A protein surface that mixes oily and charged side chains poses an awkward problem: a binder has to cover the first without stripping the second of water and leaving them partnerless. Such is this site on the transcriptional regulatory protein pdtaR from Candidatus Aminicenantes bacterium ADurb.Bin147.

The target sequence is: MTEAAGRPLILIVEDEIIIAMEIQVRLESAGFAVCGLASSGEKAITLAREKNPDLVLMDITLKGPLDGLETAGRIQAEKSIPVIFLSATDDEAVLRRIREARLGLSLAKPFKEADLIAAVRVSLGL

The starting design, a 73-residue minibinder, is: DPYSRIRREDLEKLFDKLREAIKRGAPDEELERVYRETADEIVKYAPNPEALRRFFDKNAPFQIENMKEWANQ

Structure prediction before any mutation:
Amino acid sequence: MTEAAGRPLILIVEDEIIIAMEIQVRLESAGFAVCGLASSGEKAITLAREKNPDLVLMDITLKGPLDGLETAGRIQAEKSIPVIFLSATDDEAVLRRIREARLGLSLAKPFKEADLIAAVRVSLGL
Amino acid sequence: DPYSRIRREDLEKLFDKLREAIKRGAPDEELERVYRETADEIVKYAPNPEALRRFFDKNAPFQIENMKEWANQ
């Protein structure tokens, strides 16, 4: 990846393929590049290591042994990459964990494209 | 909002058609045809259909591989 390419790289971590594709389409049309789609925490850690994304969109609820909060923590232990969490609004205990641990921003599902893009821009300092 | 016209239902139709073909054991050539034909229907309602068509074309192998993984879950 060269600095001259200019498009920020985003990793999407989401185990529902339709949601992941919807997000990817919207991000790429807004000028961001998607470097990977990960359906599990383990794959997300591997892709974050390999692709060096500028930002991770992380569904809180993932299948498998690692949930989104644990996954984000492991990624951030290796690299200082901002994370935006995608959450169902009725999961208050998880939202409180994100806020108290200062793990990142969160977006409630369903979210508008404009709110997604704004959160991405804020997280990237744009 | 130009991309607000790309609806979840349209992407669900794409996945459903590919899932059916994947479960039938369809060859990759058929999966690529189903993907392309359904993506064409999706992009014709977009404000910038050429950009979205290029997106689907560029990502076809990536998307089909992901759908194979998720269709078998």

Every structure and outcome here is computed, and none is measured. Each trial mutates the best design so far, beginning with the starting design, which has no reliably predicted position on the target.

Problem: Trial 1 makes Q73D at the binder's C-terminus, where Gln73 has no dependable contacts. Would the variant lose grip in the prediction?

Solution: No, its predicted grip stays about the same. The added negative charge brings no definite pose, and the mutation is dropped.

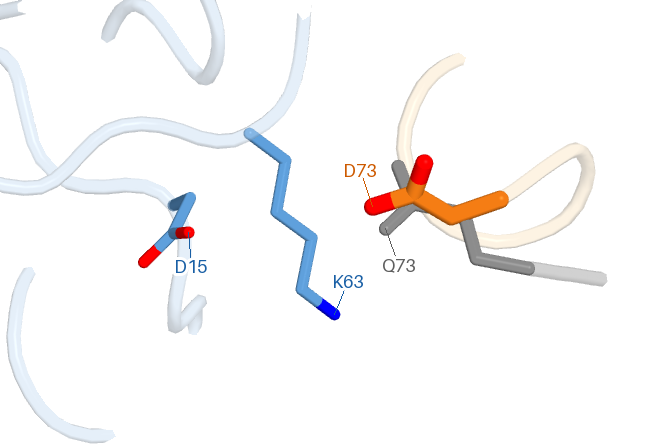
Q73D near target Asp15 and Lys63, with the old side chain gray, the new one orange and target residues blue. Throughout, dashed lines are the polar contacts of just the one model drawn; only those that persist from model to model count as bonds in the text.

Problem: Trial 2 makes E12S in the binder's first helix, where Glu12 has no established partner. Is a colleague right to expect poorer binding?

Solution: No, predicted binding is comparable. The binder is still not reliably placed, and Glu12 stays.

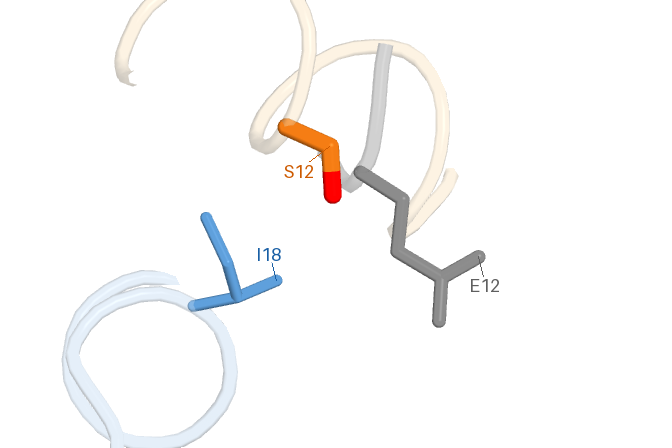
E12S with target Ile18.

Problem: Trial 3 combines R8Q and E12Q in the first helix with N66G in the third, all without known contacts. What is the expected affinity change?

Solution: A predicted decrease, so the starting design stands. Glycine may weaken the helix, but there is no trustworthy pose to explain the loss or assign blame.

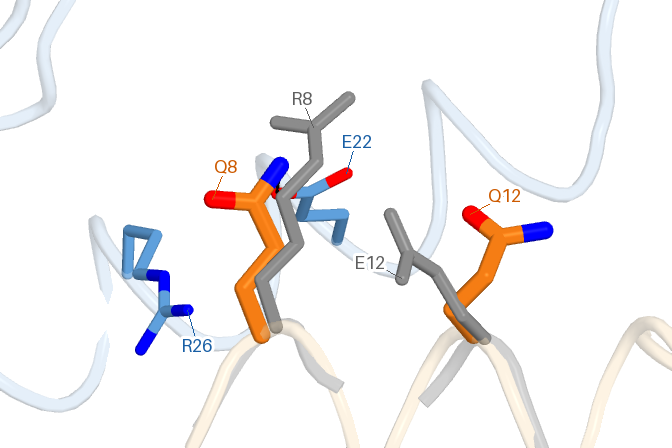
R8Q and E12Q near target Glu22 and Arg26, with the old binder laid onto the new pose.

Problem: Trial 4 makes W70Y late in the third helix, where binder Trp70 has no assignable contacts. Would the modelled grip loosen?

Solution: No, it is predicted to tighten, and W70Y is carried forward. The binder now docks convincingly. Its Tyr70 hydrogen-bonds to the backbone of target Glu14 and Ala38 and rests against Asp15, Glu16, Ile17 and Ser39. A hydroxyl that can both donate and accept, at the tip of a flat ring, probably suits these loops.

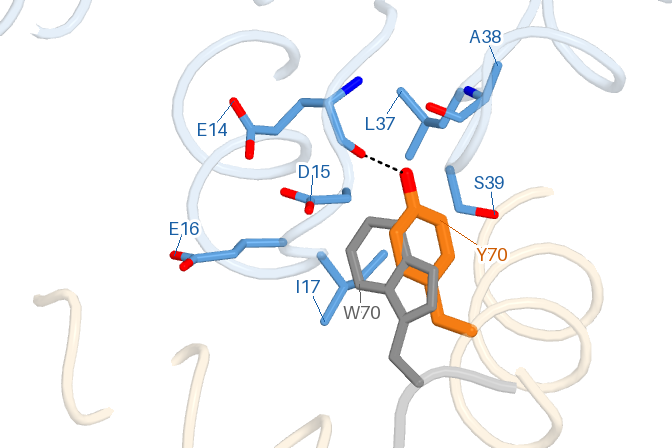
W70Y with target Glu14 through Ile17, Ala38 and Ser39.

Problem: Trial 5 combines S4Y, F55T and Y70V. Binder Ser4 grazes target Arg26, Phe55 lies against target Gln24 and Val25, and Tyr70 holds the loops. Should we believe a colleague who forecasts weaker binding?

Solution: Yes, predicted binding is far weaker, and the pose becomes uncertain. Valine cannot make tyrosine's hydrogen bonds and threonine covers less than phenylalanine, though the mutations cannot be judged separately.

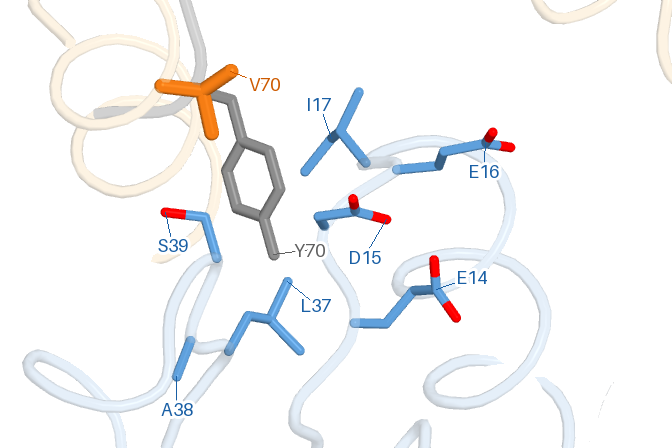
Y70V laid onto the earlier design's pose, near target Glu14, Ile17 and Ala38.

Problem: Trial 6 makes F55Y alone, adding a hydroxyl to the binder ring beside target Gln24 and Val25. How is affinity expected to change?

Solution: It falls steeply in the prediction, and Phe55 stays. No clear pose remains to show why. Perhaps the hydroxyl is poorly accommodated in this version of the interface.

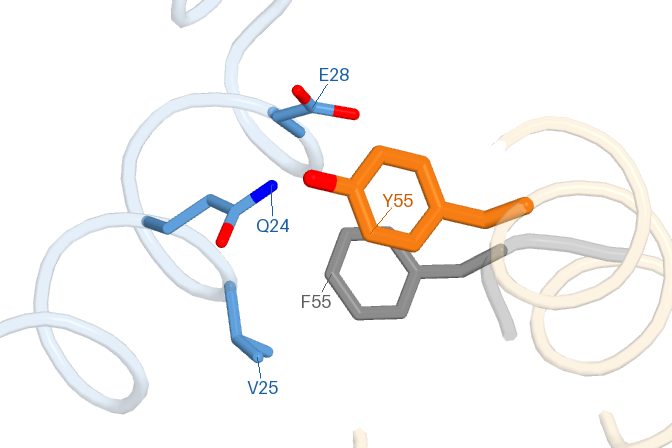
F55Y laid onto the earlier design's pose, near target Gln24, Val25 and Glu28.

Problem: Trial 7 combines R8E, F15S and Y70F. Binder Arg8 touches target Ile18 and forms a salt bridge with Glu22, Phe15 covers target Ile17, and Tyr70 bonds to the loop backbone. Would the computed grip slip?

Solution: Yes, the predicted grip loosens greatly and the docking becomes unreliable. Facing an acid with an acid, removing a ring or losing the hydroxyl could each be responsible. All are discarded.

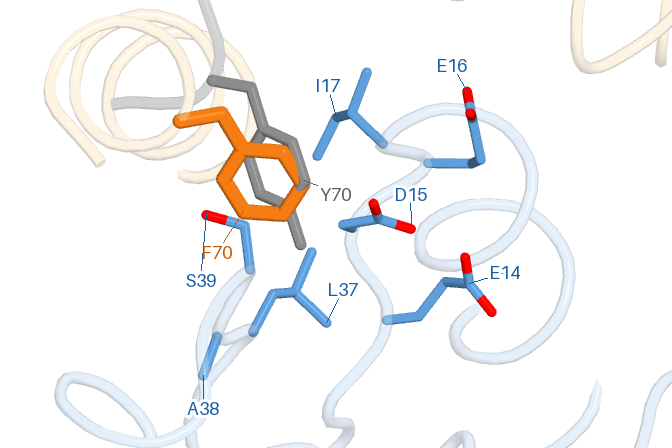
Y70F with target Glu14, Ile17 and Ala38.

Problem: Trial 8 makes N66T, where binder Asn66 sits against target Leu37. Is it true, as a colleague thinks, that the variant should bind more poorly?

Solution: No, modelled binding is similar. Thr66 also touches Leu37, so either small side chain seems adequate. Binder Glu69 gains a salt bridge with target Lys43 to no evident benefit, and Asn66 is retained.

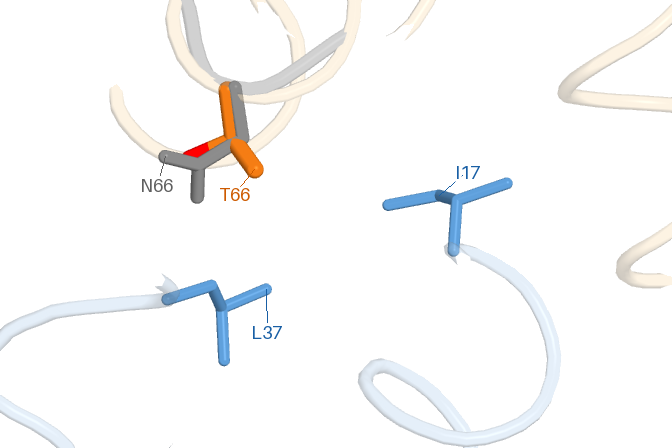
N66T with target Ile17 and Leu37.

Problem: Trial 9 makes F15Y in the first helix, where binder Phe15 leans on target Ile17. What affinity change is expected?

Solution: A predicted increase, and F15Y joins W70Y in the best design so far. Tyr15 leans on the same Ile17, so the contacts don't explain the gain. The hydroxyl may simply suit a partly exposed position.

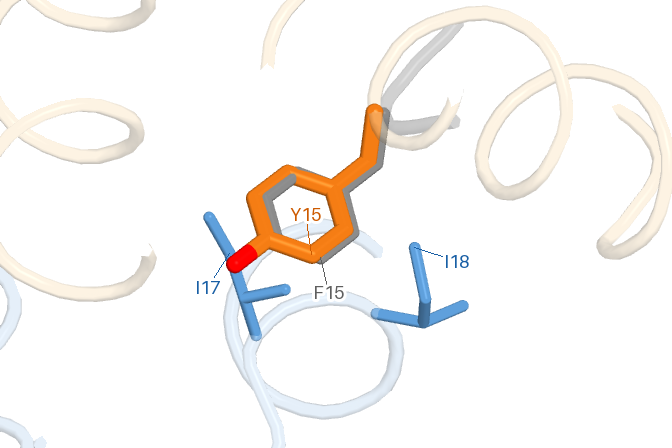
F15Y with target Ile17 and Ile18.

Problem: Trial 10 makes Y70R. Binder Tyr70 bonds to the backbone of target Glu14 and Ala38 and touches Asp15, Ile17 and Ser39. Would the variant lose its modelled hold?

Solution: Yes, the predicted hold is much looser, with no settled pose, and Tyr70 stays. Although these loops are acidic, a flexible positive side chain apparently cannot replace a rigid ring with a well-placed hydroxyl.

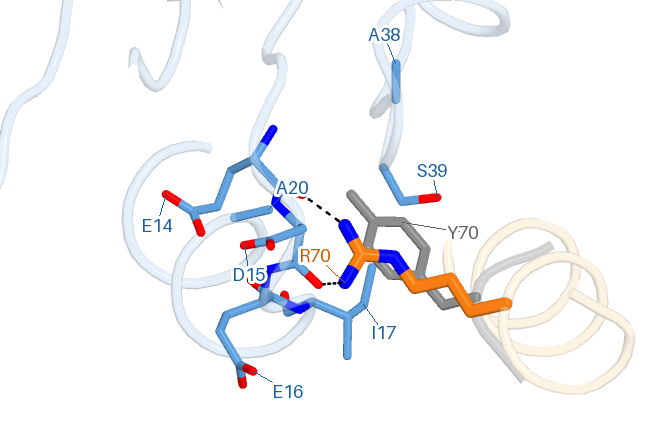
Y70R with target Glu14, Asp15, Glu16 and Ala38.

Problem: Trial 11 makes L11V, where binder Leu11 nestles against target Ile18, Met21 and Glu22. A colleague expects poorer binding. Does the prediction agree?

Solution: Yes, predicted binding is weaker, and Leu11 stays. Val11 keeps Ile18 and Met21 but misses Glu22. Binder Phe55 and Phe56 come into contact with target Met21 while binder Met67 loses it, suggesting that the packing shifts around a side chain that is too short.

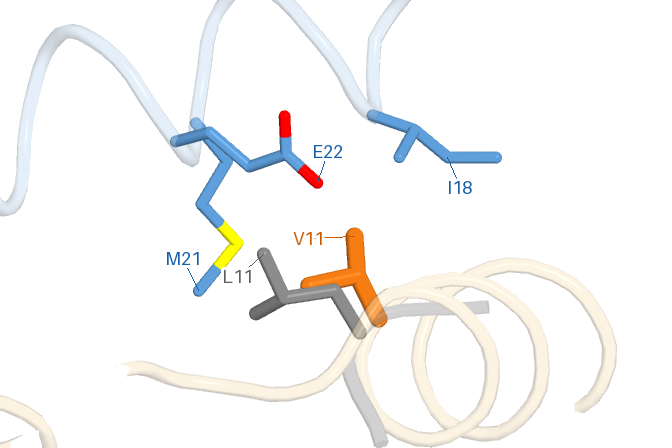
L11V with target Ile18, Met21 and Glu22.

Problem: Trial 12 combines R8Q, L11M and N59V. Binder Arg8 pairs with target Glu22, Leu11 covers target Ile18 and Met21, and Asn59 hydrogen-bonds to target Gln24 and Glu28. What should happen to affinity?

Solution: A large predicted decrease, with no dependable pose, so none is kept. Glutamine cannot form the salt bridge, nor valine the hydrogen bonds. Whether methionine alone would serve remains unknown.

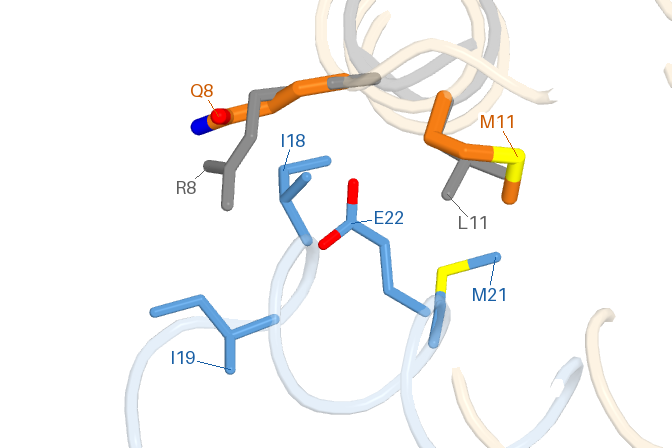
L11M and R8Q with target Ile18, Ile19, Met21 and Glu22.

Problem: Trial 13 makes Y70E, replacing the binder ring that bonds to the backbone of target Glu14 and Ala38. Would the computed grip loosen?

Solution: Yes, sharply, and the model can no longer place the binder with confidence. Glutamate lacks both the ring and the hydrogen-bond donor, and nearby target acids probably repel it. Tyr70 remains.

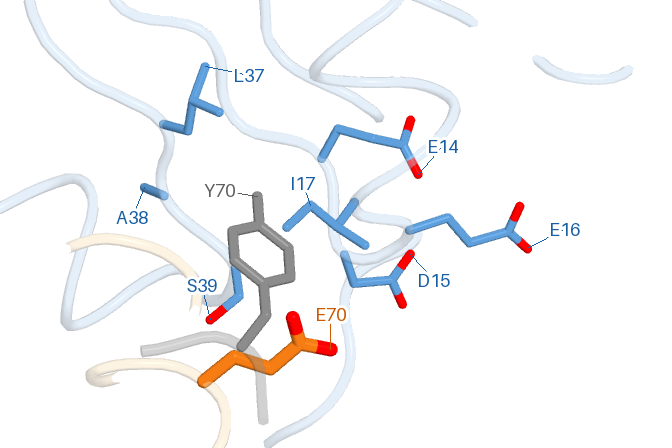
Y70E laid onto the earlier design's pose, near target Glu14, Asp15, Glu16 and Ala38.

Problem: Trial 14 makes F55Y on the design that now carries Tyr15, where binder Phe55 touches target Val25. Is a colleague right to anticipate weaker binding?

Solution: Yes, predicted binding is again far weaker and the pose doubtful. Tyr15 evidently does not help the interface accommodate this hydroxyl, and the variant is set aside.

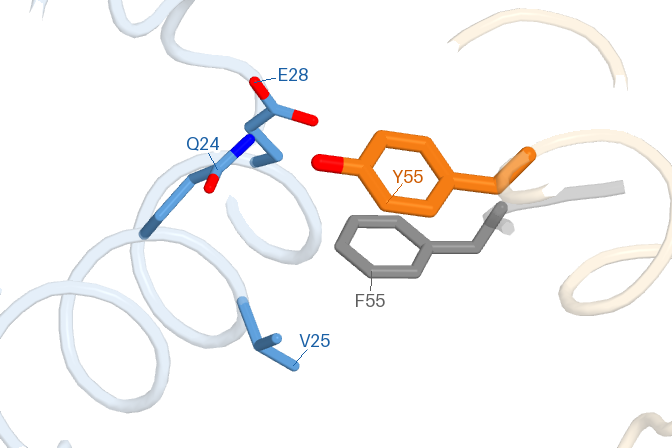
F55Y laid onto the earlier design's pose, beside target Gln24, Val25 and Glu28.

Problem: Trial 15 makes L11A, at the binder leucine that meets target Ile18, Met21 and Glu22. What is the expected affinity change?

Solution: A large predicted drop, with no credible docking, so Leu11 stays. Alanine fares worse than valine, as one would expect if this position needs enough bulk to fill the space against the target helix.

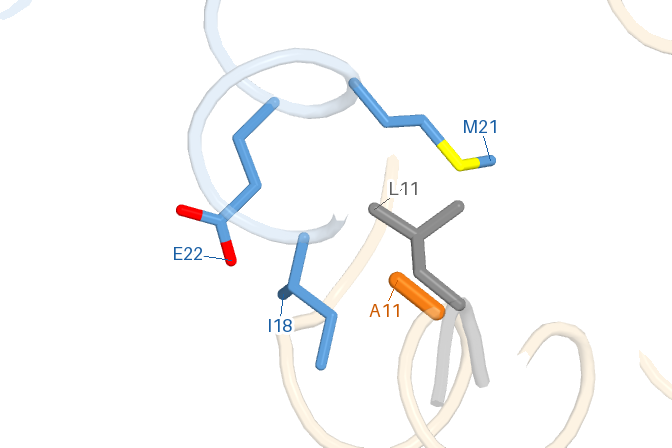
L11A with target Ile18, Met21 and Glu22.

Problem: Trial 16 combines F55Y, D57E and Q63W. Binder Phe55 touches target Val25, Asp57 has no lasting target contact, and Gln63 touches target Met21 and hydrogen-bonds to Gln24. Would the modelled grip weaken?

Solution: No, it is predicted to tighten greatly, and all three are carried forward. Binder Trp63 keeps the bond to target Gln24 while spreading across Met21, Gln24 and Val25. Binder Tyr55 retains Val25 and now touches and hydrogen-bonds to target Glu28, while Glu57 finds no steady partner.

Since F55Y alone was harmful, its effect appears to depend on the accompanying mutations. Tryptophan's broad ring may seat the helix so that the hydroxyl meets Glu28, but Q63W is not tested by itself.

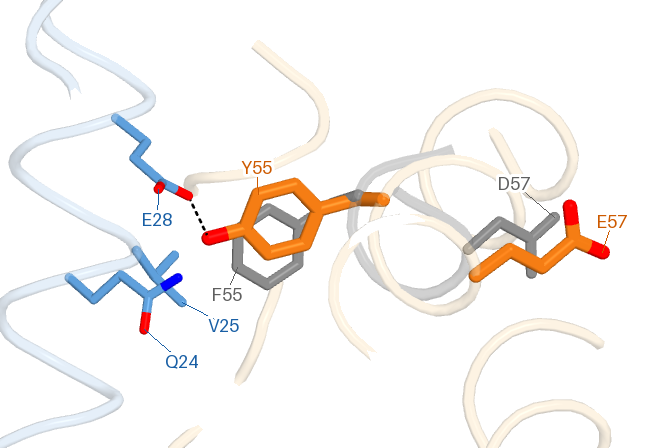
F55Y and D57E with target Gln24, Val25 and Glu28.

Problem: Trial 17 combines K58R, N59K and E69D. Binder Lys58 lies near the similarly charged target Arg7, Asn59 hydrogen-bonds to target Gln24, and Glu69 pairs with target Lys43. Is poorer binding likely, as a colleague suggests?

Solution: No, predicted binding is comparable, and the mutations are not adopted. Binder Arg58 has no steady contact, Lys59 trades the Gln24 bond for a salt bridge with Glu28, and Asp69 keeps Lys43. Binder Tyr55 stops resting on Glu28, so gains and losses may cancel.

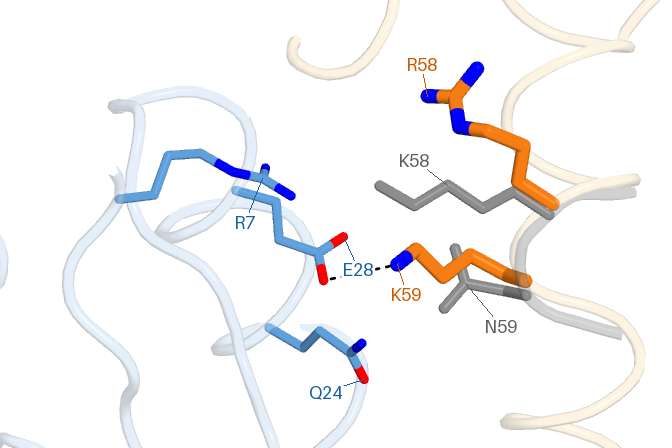
N59K and K58R with target Arg7, Gln24 and Glu28.

Problem: Trial 18 makes E69D alone, shortening the binder acid paired with target Lys43. What affinity change is expected?

Solution: None to speak of in the prediction, and Glu69 stays. The salt bridge survives, although binder Gln73 loses a hydrogen bond to the backbone of target Asp15. Either acid seems able to reach the flexible lysine.

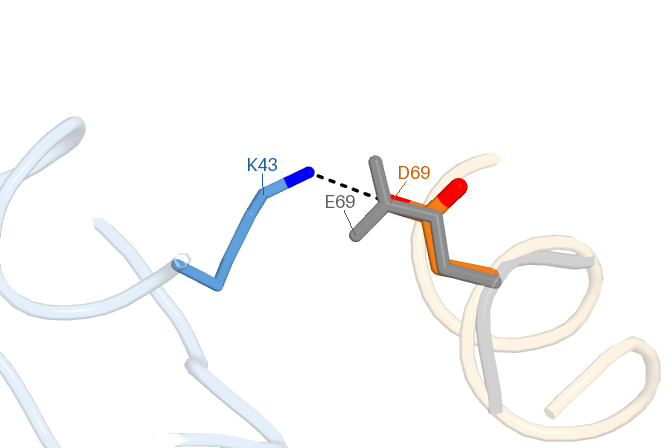
E69D with target Lys43.

The best design overall comes from trial 16 and carries F15Y, F55Y, D57E, Q63W and W70Y. It has a confidently modelled interface and far stronger predicted binding than the start.

Its sequence is: DPYSRIRREDLEKLYDKLREAIKRGAPDEELERVYRETADEIVKYAPNPEALRRYFEKNAPFWIENMKEYANQ

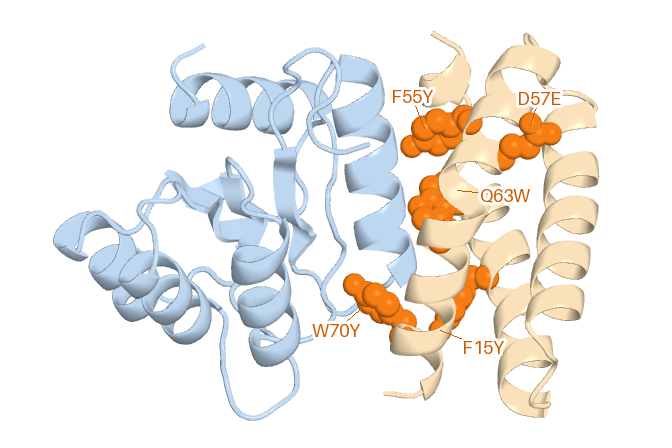
The whole final complex, with the target pale blue, the binder pale orange and side chains that differ from the start as orange spheres.

The predictions favor a binder that covers the target's oily Ile17, Ile18, Met21 and Val25 with sizeable side chains. That means leucine at binder position 11 and tyrosine at 15, supported by Met67, with Phe62 extending the cover to target Leu37. They also favor rings that can hydrogen-bond: binder Tyr70 at the backbone of target Glu14 and Ala38, and Trp63 and Tyr55, introduced together with Glu57, at target Gln24 and Glu28.

Around the rim, the modelled binder pairs Arg8 with target Glu22, though Arg8 is never changed alone. Either acid serves at binder position 69, and asparagine or threonine at 66. The predictions argue against shrinking Leu11, putting either charge at position 70, or introducing Tyr55 without the mutations that accompanied it.